Biochemist: The target is the BRCT domain of Thermus thermophilus DNA ligase: KGGEALKGLTFVITGELSRPREEVKALLRRLGAKVTDSVSRKTSYLVVGENPGSKLEKARALGVPTLTEEELYRLLEARTGKKAEELV

The starting design is an antibody Fv: VH: QVQLQQSGPRLVRPSQTLSLTCAISGDSISKKFIFWSWIRQSPSRGLEWLGRTFYDGGFLNDYAVSVKSRITVNPDTSRNQFTLQLNSVTPEDTALYYCARIDAKSYGHGGVFDYWGQGTLVTVSS VL: QSALTQPASVSGSPGQSITISCTGTSSSVGVFLSLSWYQQHPDKAPKVLLYEVSKRASGVSSRFSGSKSGNTASLTISGLQAEDQADYHCSSRVPGPYYVFGGGTKLTVL

In silico complex, binder last:
């Protein structure tokens, strides 16, 4: 259940997060998500950290929803039933 | 000031195509970051988003899964309007149809429907 | 059948506070990150009240407030007035370019 919590979802990360980006990517993949490097209309969410680059403008232009890092962890808690501290 | 004015027939026979037009004033259909949508409302289903057209280097469309096999939304830059075509209608398509706008750079996470047309009640009946 | 569930109706008397709920399913998780509320008077198009759960659109009275807990968002109207009698709809993004609405709630002011 936890390992499939994000099945069918595709994430892109932009900007700096409080954790290393590769750790966050690994977490998302462990939960069943795809993580890609570019924003497309197939992107489920763009995770936006500090000092985001051009990916944010692309997400806005395509209507891709954005998440802050805090919002990402709240999404993960809702999907897994676990607290964020347990997932990292 | 943005205004959306709808037009089109109010009665459509089953199996035919429902066709509605939304004319835009006070804004441009080809403005980037703006999504032009069709939404319908019925007592049994409430408000239901049907699809959108928008400009990003060219016009793109996205449609709700429930209608994607039957729907087309066509932009018309010369008349600054967009149309809804819904094929093969049944009485379940009877609804009050609205066009509406989203400004993707306003209202946070993907915006809200900030301007709406006046609504067109379309009855699908023989 | 809506991905967002609202009560069909609620009622209150002038001056009271009322709350309208909007509950999502696990398949609509993104709902609670970008949830908005619309007011719709009879024979009129909906008008945005709140966005991002609790932020008021321009010109909207502070009597309207929003919150969420778990899978449920709430619209609270304090100091209920006759003009608040209307239908209320919640709406949110789902993954991808799609939008969903709740079934709507009819508010009657007694």
């Amino acid at each position: 259940k936890g390992g499939e919590a994000l099945k069918g979802l595709t994430f892109v990360i932009t900007g700096e997060l409080s954790r290393p980006r590769e750790e966050v990517k690994a977490l998302l993949r462990r939960l069943g998500a795809k993580v890609t490097d570019s924003v497309s209309r197939k992107t489920s969410y763009l995770v936006v950290g500090e000092n985001p680059g051009s990916k944010l403008e692309k997400a806005r232009a395509l209507g891709v929803p954005t998440l802050t890092e805090e919002e990402l962890y709240r999404l993960l808690e809702a999907r897994t039933g676990k607290k964020a501290e347990e997932l990292v | 000031q943005v205004q959306l004015q709808q037009s089109g027939p109010r009665l459509v026979r089953p199996s035919q195509t429902l066709s509605l037009t939304c004319a835009i004033s006070g804004d441009s259909i080809s403005k980037k970051f703006i999504f032009w949508s069709w939404i319908r409302q019925s007592p049994s289903r409430g408000l239901e988003w049907l699809g959108r057209t928008f400009y990003d280097g060219g016009f793109l469309n996205d449609y709700a899964v429930s209608v994607k096999s039957r729907i087309t939304v066509n932009p018309d830059t010369s008349r600054n309007q967009f149309t809804l075509q819904l094929n093969s209608v049944t009485p379940e398509d009877t609804a009050l149809y609205y066009c509406a706008r989203i400004d993707a750079k306003s209202y946070g996470h993907g915006g809200v429907f900030d301007y709406w047309g006046q609504g067109t009640l379309v009855t699908v009946s023989s | 059948q809506s991905a967002l569930t609202q009560p069909a109706s609620v009622s209150g008397s002038p001056g009271q506070s009322i709350t309208i709920s909007c509950t999502g399913t696990s398949s609509s998780v993104g709902v609670f990150l970008s949830l908005s509320w619309y007011q719709q008077h009879p024979d009129k198009a909906p008008k945005v009240l709140l966005y991002e759960v609790s932020k008021r659109a321009s010109g909207v009275s502070s009597r309207f407030s929003g919150s969420k807990s778990g899978n449920t968002a709430s619209l609270t109207i304090s100091g209920l007035q006759a003009e608040d009698q209307a239908d209320y709809h919640c709406s949110s993004r789902v993954p991808g370019p799609y939008y969903v609405f709740g079934g709507g709630t009819k508010l009657t002011v007694l």

How does it sit?

Structural biologist: Every structure and binding effect here is computed, not measured. Numbering is sequential along each chain; antibody residues are marked heavy or light, and all others are the target's. Heavy Phe33, heavy Phe35 and heavy Phe54 cover a helix end, Arg60 through Gly63, flanked by salt bridges to Arg41, Glu57 and Lys58. The light chain lies across Tyr45, Pro65 and the helix carrying Glu71 and Leu75.

Biochemist: With that as the baseline, what about heavy Arg52 to Phe, heavy Phe54 to Met, light Ser26 to Tyr and light Gly30 to Phe?

Structural biologist: Heavy Arg52 hydrogen-bonds to the Leu62 backbone, and heavy Phe54 rests against that leucine. Light Ser26 grazes Arg79, and light Gly30 grazes Tyr45 and Leu75. The combination is predicted to be neutral, so the baseline stays. The antibody shifts, and only the methionine keeps a steady contact, with Leu62. The new rings apparently find nothing to hold.

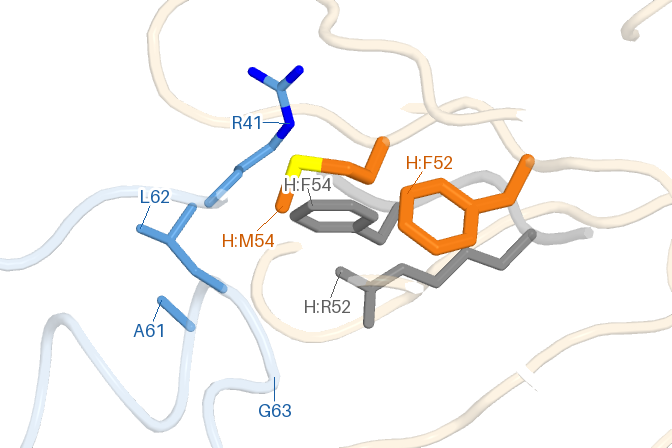
Heavy Phe54 to Met and heavy Arg52 to Phe, with old side chains gray, new ones orange, and target residues including Arg41 and Leu62 blue. These views use one predicted model apiece and draw its polar contacts as dashes; the text goes by what most predictions agree on, which may be fewer bonds.

Biochemist: And heavy Phe33 to Tyr with light Ser28 to Asp?

Structural biologist: The phenylalanine covers Arg60 and Ala61; the serine has no stable partner. This variant ranks about the same and is set aside. The tyrosine adds a hydrogen bond to Glu57 and the aspartate pairs with Arg79, perhaps only repaying the cost of shedding water.

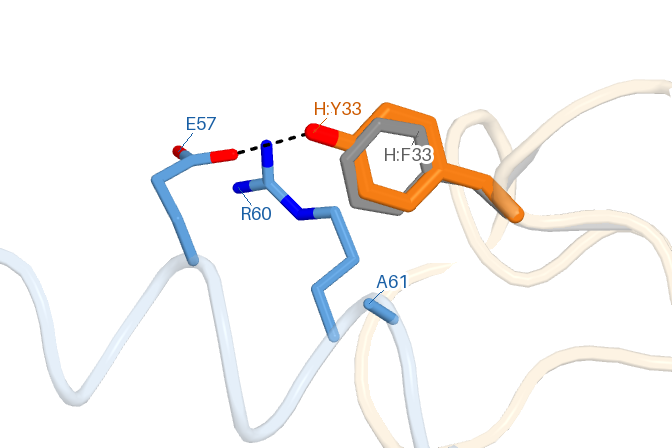
Heavy Phe33 to Tyr, beside target Glu57, Arg60 and Ala61.

Biochemist: What about heavy Phe33 to Leu with light Val29 to Ile?

Structural biologist: The ring sits on Arg60 and Ala61, the valine on Leu75 and Ala78. Predicted affinity is lower, so neither is kept. Both replacements retain those partners, and isoleucine adds Arg74, but hydrogen bonds to Arg41 and Thr66 disappear elsewhere, which may explain the loss.

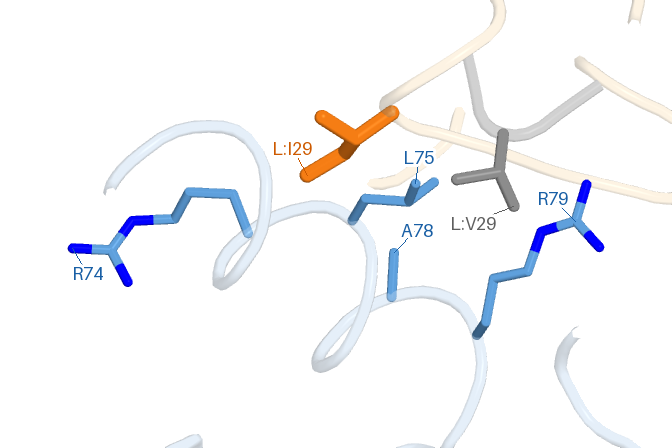
Light Val29 to Ile, beside target Arg74, Leu75 and Ala78.

Biochemist: How about heavy His109 to Asn with light Ser28 to Asp?

Structural biologist: The histidine hydrogen-bonds to Thr66, while the serine is unengaged. The pair is predicted to be beneficial and becomes the baseline. Asparagine bonds to both the side chain and backbone of Thr66, and aspartate again pairs with Arg79. An amide, both donor and acceptor, plausibly suits this loop, though neither substitution is tested alone.

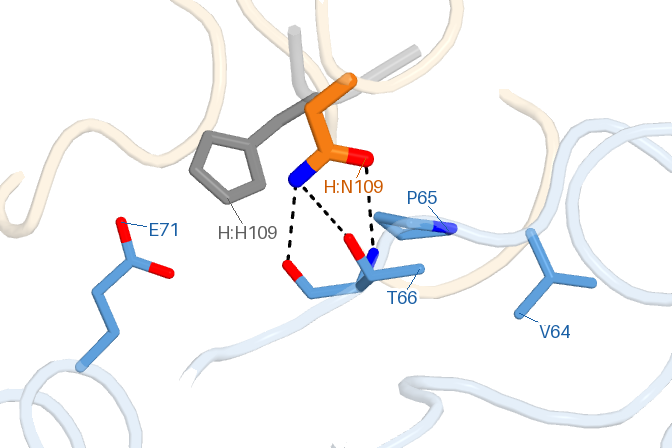
Heavy His109 to Asn, near target Pro65, Thr66 and Glu71.

Biochemist: What does heavy Asn109 to Arg do?

Structural biologist: It replaces that double hydrogen bonding to Thr66. Predicted affinity is slightly higher, and the arginine is carried forward. It keeps the backbone bond and reaches Glu71 for a salt bridge. Light Leu33 loses Tyr45 and Leu67, possibly limiting the gain.

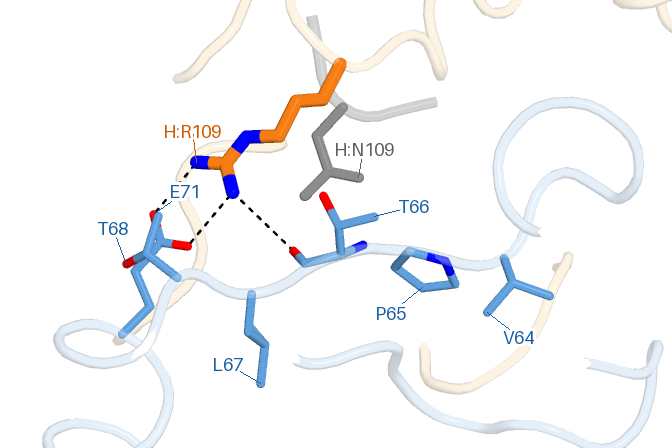
Heavy Asn109 to Arg, near target Thr66 and Glu71.

Biochemist: And heavy Phe35 to Met?

Structural biologist: That ring spans Ala61, Leu62 and Gly63. The variant is expected to be a far weaker binder, so phenylalanine stays. Methionine misses Ala61, and the Thr66 backbone bond and Arg79 salt bridge also go. A flat, rigid ring probably seats this helix end better than a flexible chain.

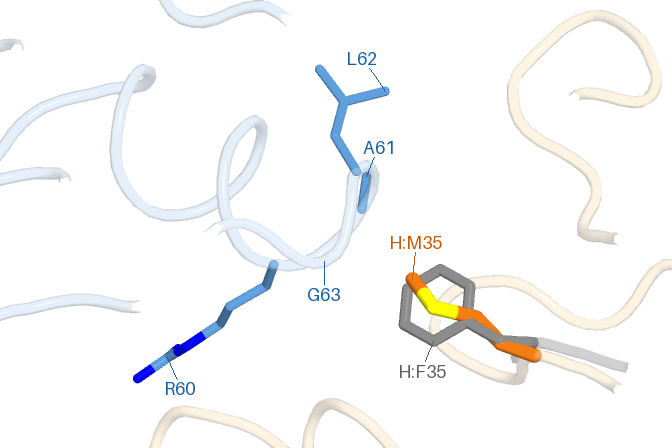
Heavy Phe35 to Met, beside target Ala61, Leu62 and Gly63.

Biochemist: What of heavy Arg52 to Asn with heavy Leu60 to Trp?

Structural biologist: The arginine bonds to the Leu62 backbone, and the leucine leans on Arg41. This ranks worse and is dropped. Tryptophan still meets Arg41, but asparagine makes no lasting contact, presumably being too short. Either substitution could be responsible, especially as an earlier neutral variant also lacks this arginine.

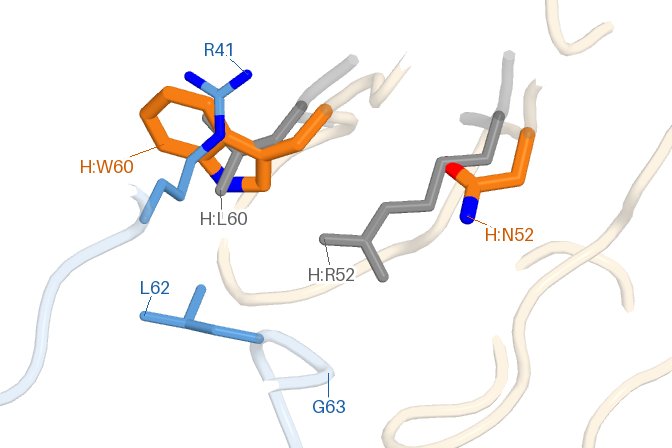
Heavy Leu60 to Trp and heavy Arg52 to Asn, near target Arg41 and Leu62.

Biochemist: Suppose we combine heavy Phe33 to Tyr, heavy Asp56 to Tyr, heavy Arg109 to Asn and light Val94 to Leu?

Structural biologist: The phenylalanine covers Arg60 and Ala61, the aspartate pairs with Lys58, the arginine holds Thr66 and Glu71, and the valine brushes Pro65. Predicted affinity is slightly lower; the baseline stands. Heavy Tyr33 bonds to Glu57, heavy Tyr56 lies against Lys58, Ala61 and Leu62, and heavy Asn109 grips Thr66, while light Leu94 remains peripheral. Giving up the Lys58 and Glu71 salt bridges may outweigh the added packing.

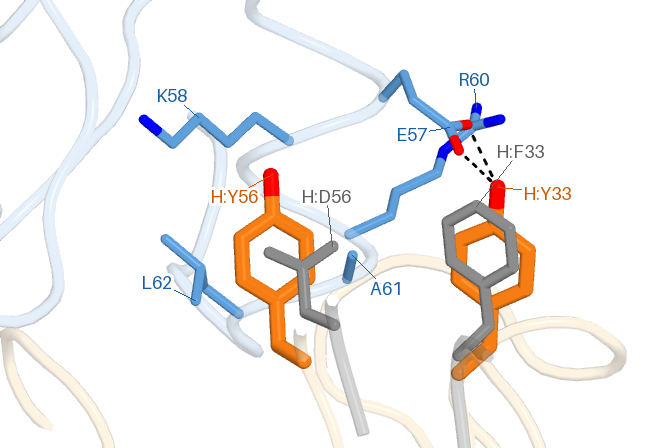
Heavy Phe33 to Tyr and heavy Asp56 to Tyr, near target Glu57, Lys58 and Ala61.

Biochemist: And light Pro97 to His?

Structural biologist: The proline rests against Arg41. The substitution is predicted to be strongly deleterious and is discarded. Histidine finds no steady partner, light Pro95 loses Ser44, and heavy Arg109 loses its Thr66 backbone bond. Proline's restricted backbone probably helps shape this loop.

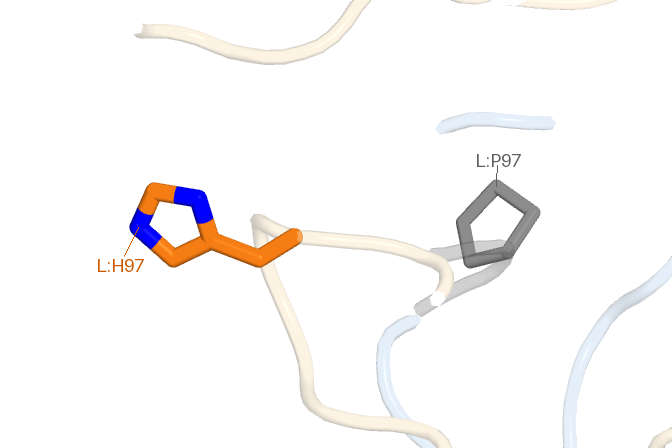
Light Pro97 to His, with the old binder laid onto the new pose and no target residue close enough to draw.

Biochemist: What about heavy Phe54 to Leu, heavy Arg109 to Asn, light Val29 to Ile and light Val94 to Gly?

Structural biologist: The phenylalanine touches Arg41 and Leu62, and the arginine Thr66 and Glu71. Light Val29 is now unengaged, and light Val94 skims Pro65. Predicted affinity is essentially unchanged, as is the baseline. Leucine keeps Leu62, asparagine bonds to Thr66, and the light substitutions make little contact. A new salt bridge from heavy Lys32 to Glu57 may offset the losses.

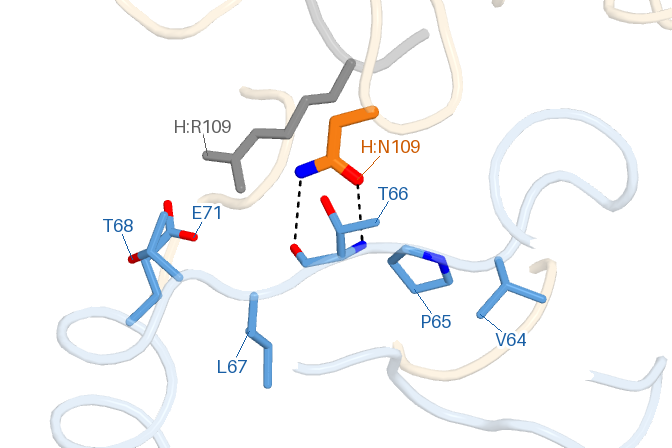
Heavy Arg109 to Asn, beside target Thr66 and Glu71.

Biochemist: And heavy Lys32 to Thr with heavy Arg109 to Asn?

Structural biologist: In the baseline, the lysine just reaches Ala61, and the arginine links Thr66 and Glu71. This ranks slightly worse and is not adopted. Threonine has no firm contact, while asparagine engages Pro65 and Thr66. The small drop is consistent with surrendering the Glu71 salt bridge.

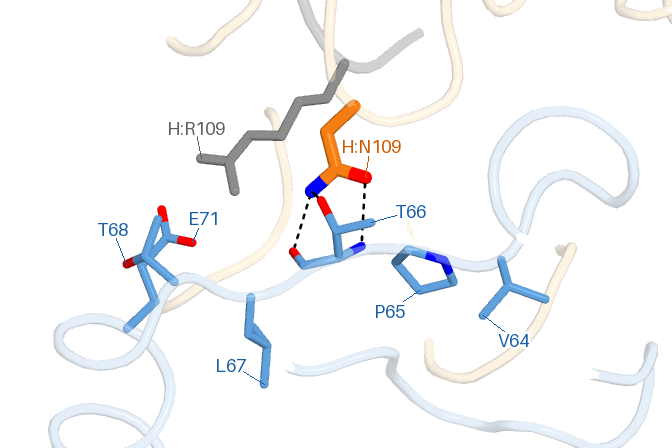
Heavy Arg109 to Asn, with target Pro65, Thr66 and Glu71.

Biochemist: How do heavy Asn61 to Glu, light Ser27 to Trp, light Pro95 to Tyr and light Gly96 to Tyr fare?

Structural biologist: The asparagine and glycine bond through their backbones to Arg41 and Ser44, respectively. The serine touches Ala78, and the proline Leu9, Ser44 and Tyr45. The variant probably ranks worse, so the baseline holds. Both backbone bonds survive, light Tyr95 retains the proline's partners, and light Tyr96 reaches Arg41 and Leu62 through Val64, while tryptophan hardly engages. The added bulk may unsettle the heavy chain, which loses contacts at Ala61, Arg41 and Thr66.

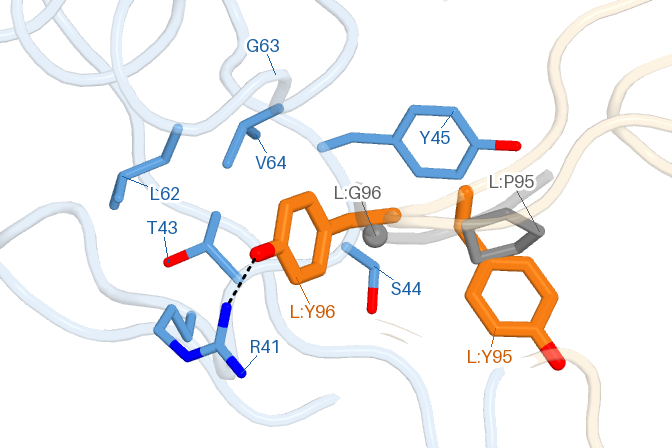
Light Gly96 to Tyr and light Pro95 to Tyr, near target Arg41, Ser44 and Tyr45.

Biochemist: What about heavy Phe54 to Leu, heavy Arg109 to Asn, light Leu33 to Phe and light Arg93 to Val?

Structural biologist: Heavy Phe54 meets Arg41 and Leu62, and heavy Arg109 meets Thr66 and Glu71. Light Leu33 touches Glu71; light Arg93 bonds to the Gly63 backbone and lies on Pro65. This is expected to be a stronger binder and becomes the baseline. Light Phe33 spreads over Tyr45, Pro65, Leu67 and Glu71, and light Val93 keeps Pro65. Heavy Leu54 and heavy Asn109 hold Leu62 and Thr66, as in an earlier neutral variant. That suggests the light pair helps, perhaps by filling a largely hydrophobic patch, but nothing isolates it.

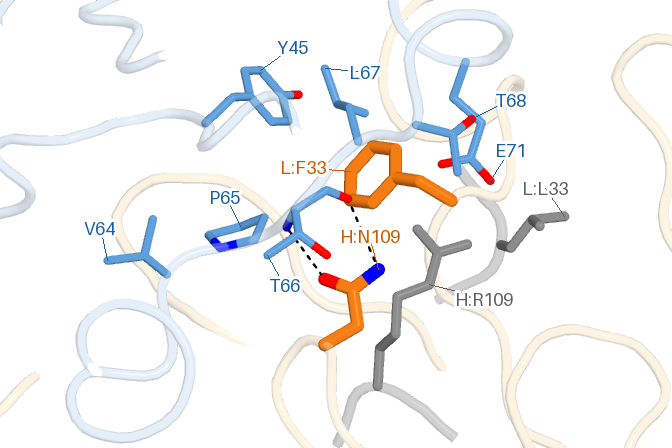
Heavy Arg109 to Asn and light Leu33 to Phe, near target Tyr45, Pro65, Thr66 and Leu67.

Biochemist: And light Asp28 to Gly, light Phe33 to Leu, light Val93 to Arg and light Tyr98 to Asp?

Structural biologist: The aspartate engages Tyr45, Leu75 and Arg79, the phenylalanine and valine cover that patch, and the tyrosine has no regular partner. The set is predicted to be deleterious and is rejected. Arginine regains Gly63, but glycine and leucine make only glancing contact, and light Asp98 stays unengaged. Lost packing and charge pairing are plausible causes.

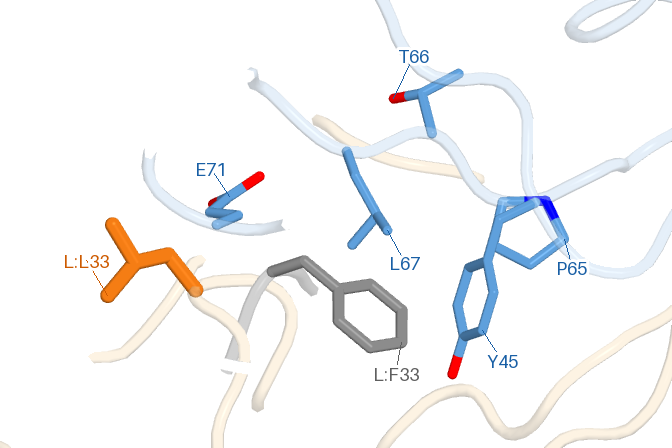
Light Phe33 to Leu, beside target Tyr45, Pro65, Leu67 and Glu71.

Biochemist: Which design comes out best?

Structural biologist: The one carrying heavy Leu54, heavy Asn109, light Asp28, light Phe33 and light Val93. It ranks far better than the start, with a confidently predicted interface: VH: QVQLQQSGPRLVRPSQTLSLTCAISGDSISKKFIFWSWIRQSPSRGLEWLGRTLYDGGFLNDYAVSVKSRITVNPDTSRNQFTLQLNSVTPEDTALYYCARIDAKSYGNGGVFDYWGQGTLVTVSS VL: QSALTQPASVSGSPGQSITISCTGTSSDVGVFFSLSWYQQHPDKAPKVLLYEVSKRASGVSSRFSGSKSGNTASLTISGLQAEDQADYHCSSVVPGPYYVFGGGTKLTVL

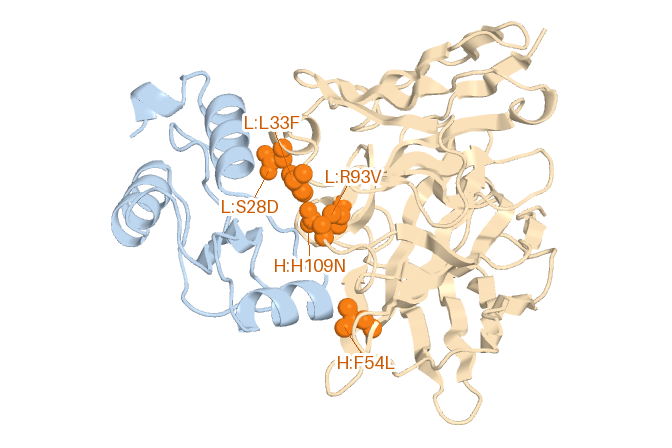
The final complex, target pale blue and binder pale orange, with side chains that differ from the start as orange spheres.

Biochemist: So what does this target want?

Structural biologist: The predictions most clearly favor the ring of heavy Phe35 against Ala61 and Gly63, and the rigidity of light Pro97. Heavy position 109 suits a hydrogen-bond partner for the Thr66 backbone, either asparagine or, with a slight edge in isolation, arginine.

Less directly, they favor aromatic light Phe33 on the patch around Pro65, compact light Val93 beside it, and heavy Phe33 over Arg60 and Ala61. Complementary charges surround these: heavy Lys32 for Glu57, heavy Asp56 for Lys58, heavy Asp62 for Arg41 and light Asp28 for Arg79. They argue against replacing heavy Phe35 or light Pro97, and against piling on bulky aromatics simply to add contacts.